Designing a minibinder against a helicase HerA barrel domain-containing protein

The target is a helicase HerA barrel domain-containing protein from Chloroflexota.

Target sequence: MLIGKIVSSNSHVEYLCQVYAAGETEPIPQPADYGFGTFVAIEESDGAELVGVIYDTTLVNPEFGSLGPRLSPQEDLRVFTPDYIVERVTLVGVVALGAMGPNGTVHQGVPAVATTIDAHVRRLAADEIRTFHRVDGGLQLAYLPMLAGMRSPLTPYLMLDVIARVMHLFPEEAPRLALLSDNLAWKARVEPVG

Starting binder sequence: SNNIMGFSIKELADVIKASLTGEEREELKKLLLNAKDDPEALADFLKRVYESADEKGQDALNALSIIAFNGLGAPNSDFGEMFREFIKEFQQ

The predicted pose of the binder on its target:
């Protein structure tokens, strides 16, 4: 399923993706298709793909630029119409977790090559998520240190959501993943109370 | 690099030692040697000592949790080597 296209980057690993609207793709992405913690692939030109996860969603109305509230109401009545709301742009933040090569090679961590503007972003299938996490003959979450370094207030929740998604796909590893998740959950708590 | 969450393996060991009492250090030494057979006991220990550590100590304990998970799950990986190196540094 196509989600959208890369419209900018904030760093080597952090990208902004504009979600496709009606008429741009089929099927049309729904909010549940690009939720927090969704694994995605960012298409590259030579058959390699960046693997990332959605960590933020922003709704932008292009007509709300830098201008503040209007004092003269009549020209602004269209701001409250359904048509104006329907024209919103949905942007998702994507952080790169690694890459998959055309030969089935997997790398977790900071990818060697950044993506380009207009690269397509698609949701990963379950089998692709499984392949990405089998590195060096075992299940790995080697990208977790990179996520911890993001210093976003949402980072602890992202790490837990990613672990939960991987637990669902690797049921034999779920007890071990739960131990890791439980240990990392202390960082996500606002106030630990005994 | 060889750093994990801003720590070298030696620094990680030193920070964790500084965050523990002498009795807790001896307990962790034993838990690390048995981690393959009893990862739950190691995880329970790390959870138990987390709240008493300062922010740097808490970051170090999280880094150790990640190294142990990846290293035990894939012993031949770079994280497997990091976990074995950590155990050596911590036993010192």
């Amino acid at each position: 399923m196509l989600i959208g296209k890369i419209v900018s980057s904030n760093s080597h690993v952090e990208y902004l993706c504009q979600v496709y609207a009606a008429g741009e793709t089929e099927p049309i992405p729904q909010p549940a298709d690009y939720g927090f913690g969704t694994f995605v692939a960012i298409e590259e030109s030579d058959g390699a793909e960046l693997v990332g996860v959605i960590y933020d969603t922003t709704l932008v109305n292009p007509e709300f630029g830098s201008l503040g509230p209007r004092l003269s109401p009549q020209e602004d009545l269209r701001v409250f119409t359904p048509d104006y709301i329907v024209e919103r742009v949905t942007l998702v933040g994507v952080v790169a977790l690694g890459a998959m090569g055309p030969n089935g090679t997997v790398h977790q961590g900071v990818p060697a090559v950044a993506t380009t503007i207009d690269a397509h972003v698609r949701r990963l299938a379950a089998d692709e998520i499984r392949t990405f996490h089998r590195v060096d003959g075992g299940l790995q979450l080697a990208y977790l240190p990179m996520l911890a370094g993001m210093r976003s207030p949402l980072t602890p929740y992202l790490m837990l959501d990613v672990i939960a998604r991987v637990m669902h796909l690797f049921p034999e590893e779920a007890p071990r993943l739960a131990l890791l998740s439980d240990n990392l959950a202390w960082k996500a708590r606002v106030e630990p109370v005994g | 690099s060889n750093n994990i969450m801003g720590f070298s393996i030696k620094e990680l060991a030193d920070v964790i030692k500084a965050s523990l009492t002498g009795e807790e250090r001896e307990e962790l030494k034993k838990l690390l040697l048995n981690a393959k057979d009893d990862p739950e006991a190691l995880a329970d220990f790390l959870k138990r000592v987390y709240e008493s550590a300062d922010e740097k100590g808490q970051d170090a304990l999280n880094a150790l949790s990640i190294i142990a998970f990846n290293g035990l799950g894939a012993p031949n990986s770079d994280f497997g080597e990091m976990f074995r190196e950590f155990i050596k540094e911590f036993q010192q």

All structures here are computed models, and every binding outcome is a prediction drawn from them rather than a measurement.

The first design, V15Q in the binder's helix 1, is a better predicted binder than the starting sequence. Neither valine nor the more polar glutamine makes steady contact with the target, so the contacts do not explain the gain. This becomes the working design.

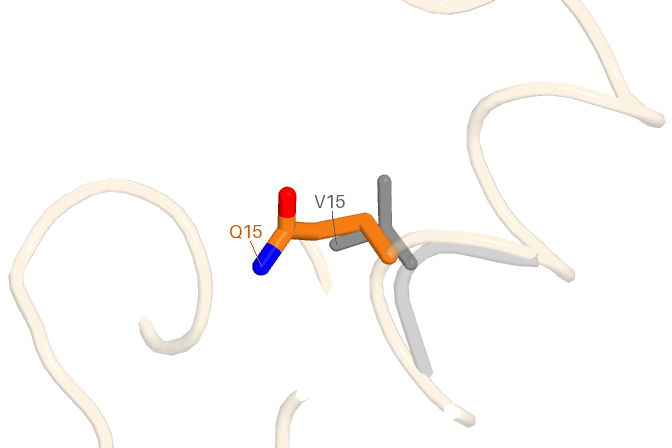
V15Q, with no target residue near enough to draw; close-ups show old side chains in gray, new ones in orange and target residues in blue. Dashes in these pictures mark polar contacts in a single prediction; a bond that most other predictions lack is treated as absent in the text.

With N62H and F69P together in helix 4, the binder is predicted to bind far more weakly. Originally N62 rests against target L184, while F69 lies among target L141, R176, L177 and L180 and forms a backbone hydrogen bond with R176. The variant binds in a different modeled pose, with H62 hydrogen-bonding to R176 and P69 against target Q140 and A142. Proline removes the aromatic ring and may distort the helix, but the two effects of histidine and proline cannot be separated. Neither is kept.

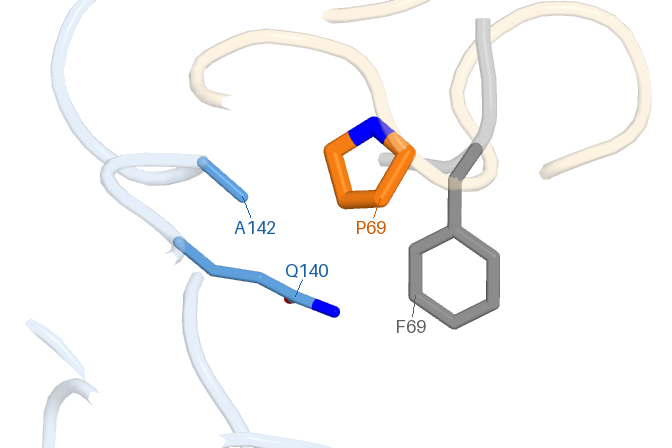
F69P near target Q140 and A142, with the old binder laid onto the new pose.

N70K, also in helix 4, is expected to give a much weaker binder. N70 touches L141 in a target loop and hydrogen-bonds to its backbone, whereas the lysine variant has no reliable modeled placement. A long, charged side chain probably cannot reproduce the short amide's fit, and N70 stays.

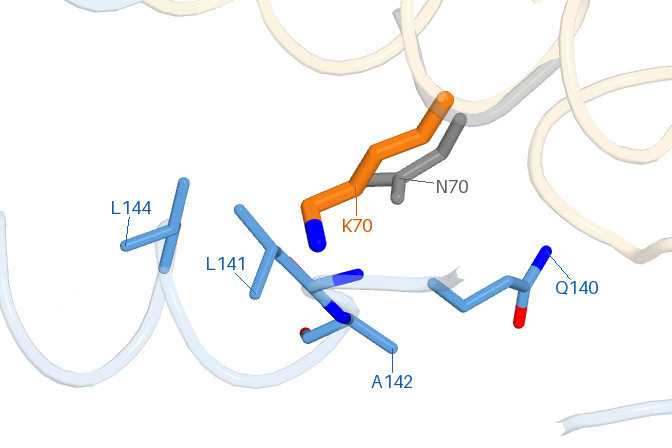
N70K beside target Q140, L141, A142 and L144, with the variant laid onto the earlier pose.

Replacement E51A in helix 3 leaves predicted binding about the same. Both side chains touch target W186, which suggests that this contact does not need glutamate's charge or length. The working design keeps E51.

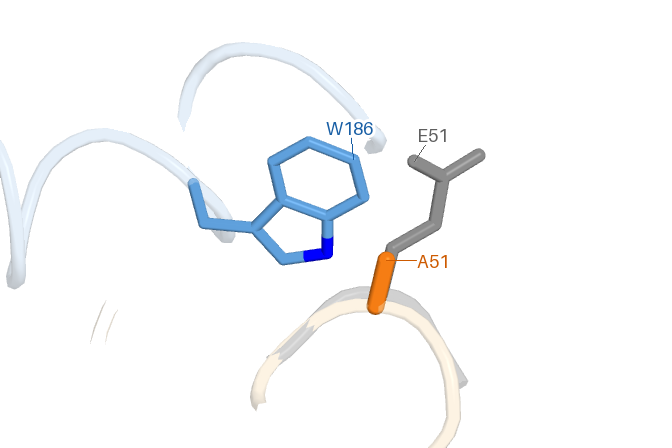
E51A next to target W186.

F79Y, in helix 5, makes a far poorer predicted binder. Tyrosine retains phenylalanine's contacts with target A142 and P145 and adds a hydrogen bond to the A142 backbone, while binder K47 gains a salt bridge to target D182. These gains do not account for the loss. Perhaps burying a hydroxyl costs more than its new bond returns. F79 remains.

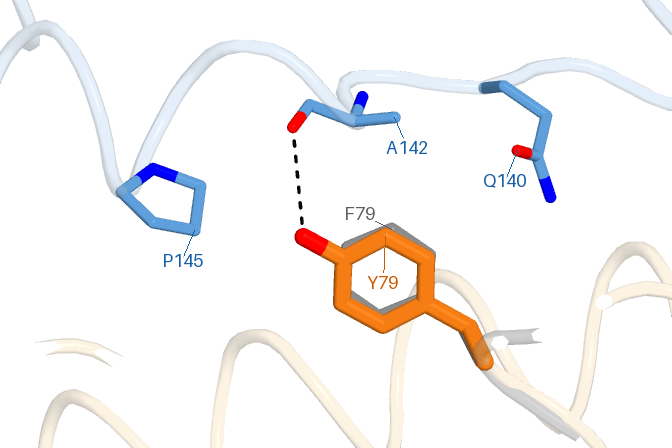
F79Y with target Q140, A142 and P145.

The design carrying N62Q is predicted to bind more tightly. Glutamine lies against target L184 just as asparagine does, and binder A43 gains a backbone hydrogen bond with target N183. The extra methylene may let the helices settle more comfortably while preserving the amide. Q62 joins Q15 in the working design.

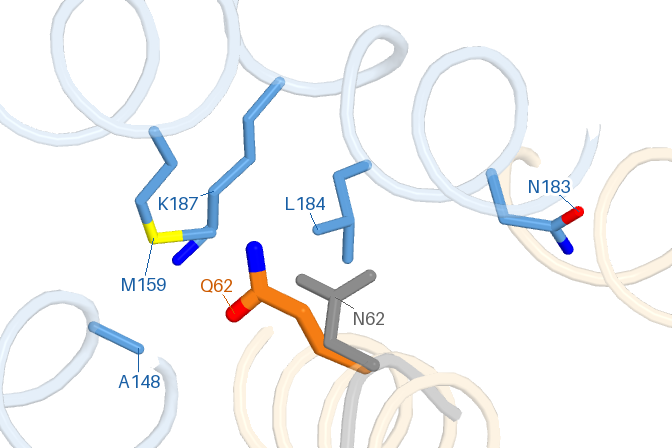
N62Q among target A148, M159, N183, L184 and K187.

S52D in helix 3 has little effect on predicted binding. Neither residue engages the target steadily, so the added negative charge has no evident partner there. It is not carried forward.

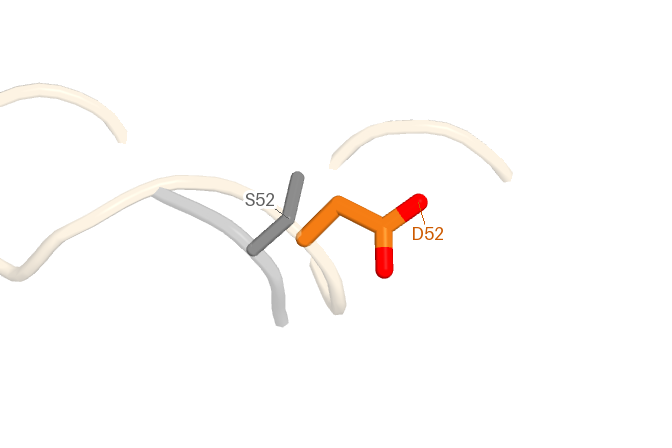
S52D, with no target residue near enough to draw.

Combining I66P and F69Q in helix 4 yields a much poorer predicted binder. I66 normally sits against target L144 and P145, and F69 against the leucines around target R176, but this variant finds no dependable pose. Losing hydrophobic bulk and putting proline into a helix are both plausible causes, and neither can be singled out. Both original residues stay.

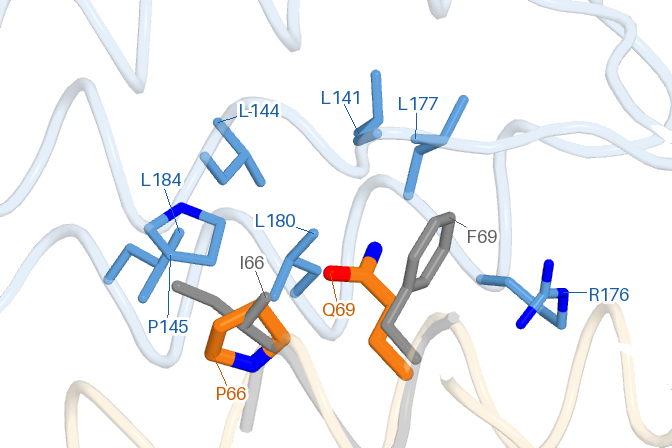
I66P and F69Q near target L144, P145, R176 and L180, with the variant laid onto the earlier pose.

With Y50A in helix 3 and S65A in helix 4, the design is expected to be a stronger binder. Y50 contacts target W186 and K187, while A50 keeps only W186. S65 grazes target L180 and N183, and A65 lightly brushes L179 as well. Elsewhere, binder P39 gains contact with target P175 and R176, and binder E40 moves from L179 to P175. Less bulk may let helix 3 reseat, and alanine favors helices, but neither replacement earns the credit alone. Both enter the working design.

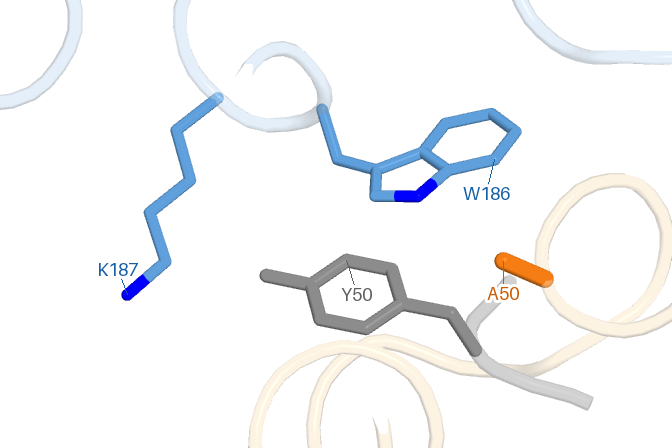
Y50A beside target W186 and K187.

F69L is predicted to bind more weakly. The phenylalanine reaches from the target's L139–L141 loop to R176, L177, L179 and L180 on a helix. Leucine keeps the backbone hydrogen bond to R176 but nestles against only L179 and L180, and the new contacts of binder P39 and E40 disappear. Hydrophobicity alone seems insufficient without the ring's reach, so F69 is retained.

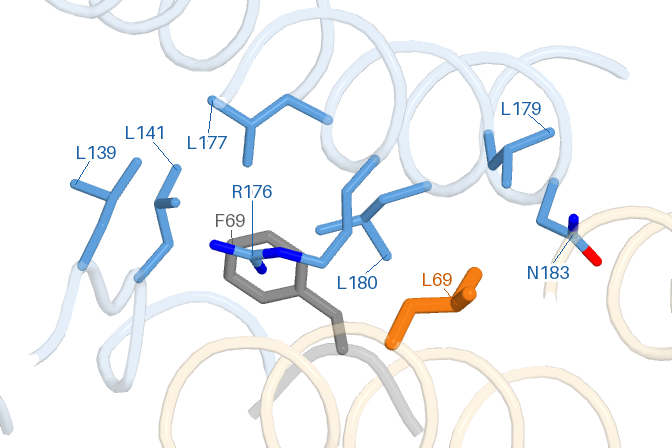
F69L among target L139, L141, R176, L177, L179 and L180.

M5V, in the binder's N-terminal loop, is a far poorer predicted binder. Methionine covers target P145 and A148, whereas the shorter, branched valine reaches only P145. Binder P39 and E40 again let go of target P175. The site probably needs methionine's length and flexibility, and M5 stays.

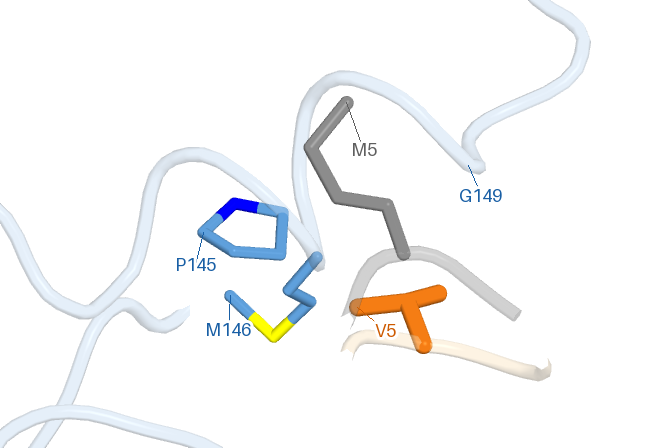
M5V near target P145, M146 and G149, with the old binder laid onto the new pose.

Next door, I4V is predicted to bind about as tightly as the working design. Both residues lean on target P145, so isoleucine's extra carbon appears dispensable. The replacement is not adopted.

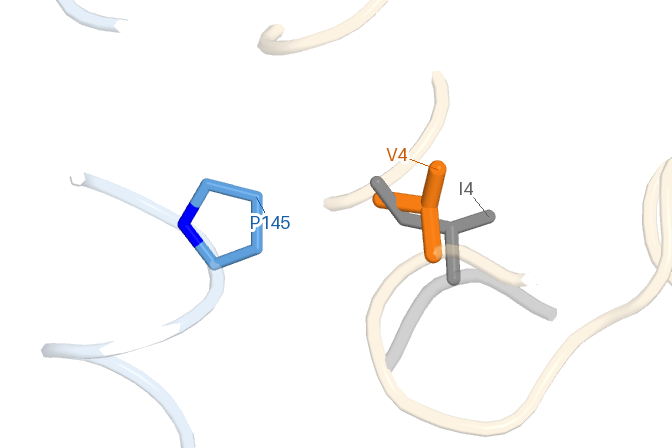
I4V against target P145.

The pair D59G and Q62F in helix 4 is expected to bind much more weakly. Glycine gives up D59's salt bridge with target K187. Phenylalanine extends the contact at 62 from target L184 to M159 and L180, yet binder A43 loses its hydrogen bond to N183 and binder K47 leaves D182. The missing charge, glycine's flexibility or crowding by the ring could each be responsible. The working design is unchanged.

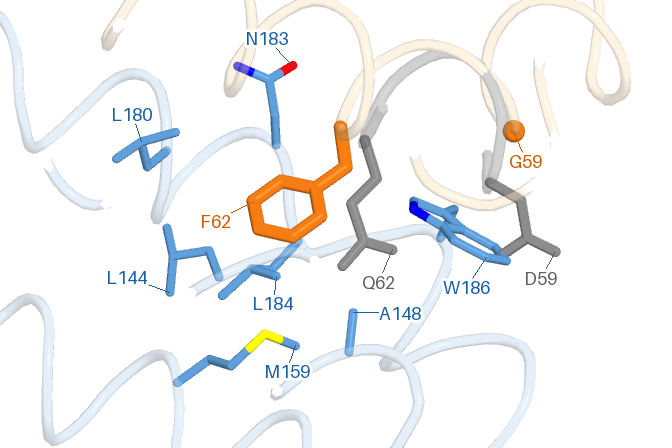
Q62F and D59G, with target M159, L180, N183 and L184 among the residues drawn.

E51L makes no appreciable difference to predicted binding. Leucine loses steady contact with target W186, and binder K47 no longer sits near the like-charged target R189. Together with E51A, this suggests that position 51 contributes little. E51 stays.

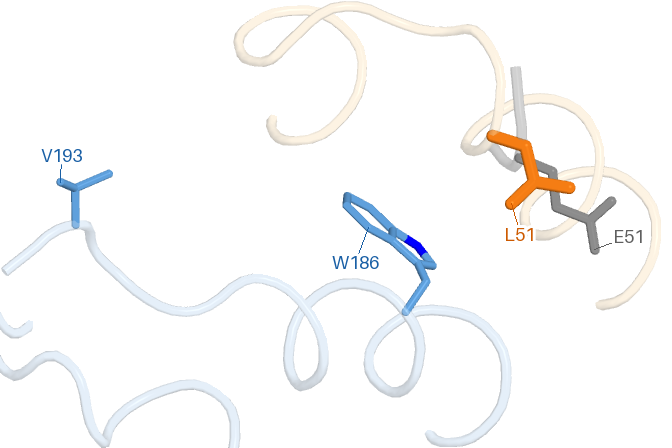
E51L near target W186 and V193.

Predicted binding also holds level with L46I in helix 3. Leucine only skims target L179 and N183, while isoleucine rests more firmly on N183. Binder P39 loses target P175 and R176, and E40 returns to L179. That same shift accompanies F69L and M5V, so it is unlikely to explain their losses by itself. L46 is kept.

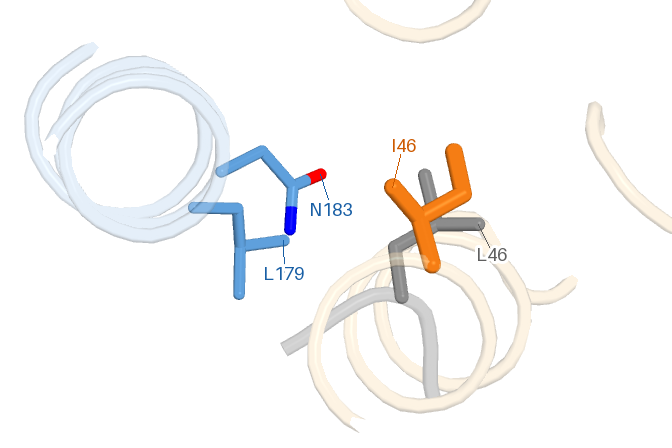
L46I beside target L179 and N183.

A43V in helix 3 produces a much weaker predicted binder. Alanine fits against target A178 and L179. Valine keeps L179 and the backbone hydrogen bond with N183 but loses A178, and P39 and E40 shift as before. Its branched side chain is probably too bulky where the helices meet closely, so A43 remains.

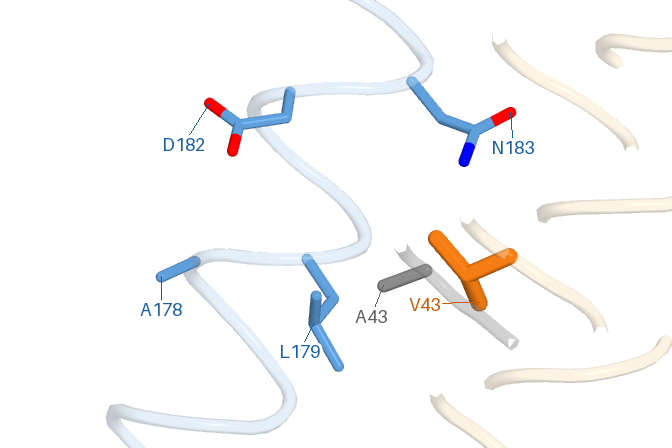
A43V with target A178, L179, D182 and N183.

The best design overall carries V15Q, Y50A, N62Q and S65A. It is predicted to bind far more tightly than the starting binder, with a confidently modeled interface.

Final binder sequence: SNNIMGFSIKELADQIKASLTGEEREELKKLLLNAKDDPEALADFLKRVAESADEKGQDALQALAIIAFNGLGAPNSDFGEMFREFIKEFQQ

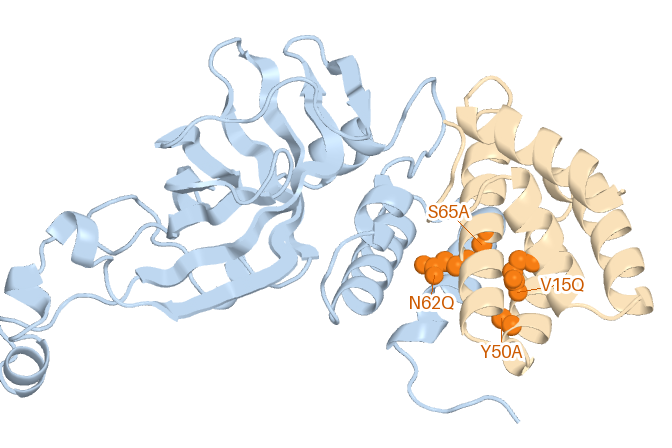
The final complex, with the target in pale blue, the binder in pale orange and side chains that differ from the start as orange spheres.

For this target, the predictions favor a binder with closely fitted nonpolar side chains: F69 spanning the L139–L141 loop and the neighboring helix, M5 reaching across P145 and A148, F79 on A142 and P145, and a small A43 against A178 and L179. They also favor amides, with asparagine at 70 for the target's L141 backbone and glutamine at 62 beside L184. Binder I66, on the hydrophobic surface, and D59, paired with K187, look worth keeping, though each is changed only in a pair. Alanines at 50 and 65 are favored together, and Q15 helps without a visible contact. Binder positions 4, 46, 51 and 52 tolerate the replacements tried. The predictions argue against shorter side chains at 5 and 69, more bulk at 43, lysine at 70 and a hydroxyl at 79 and, less certainly, against proline or glycine in helix 4.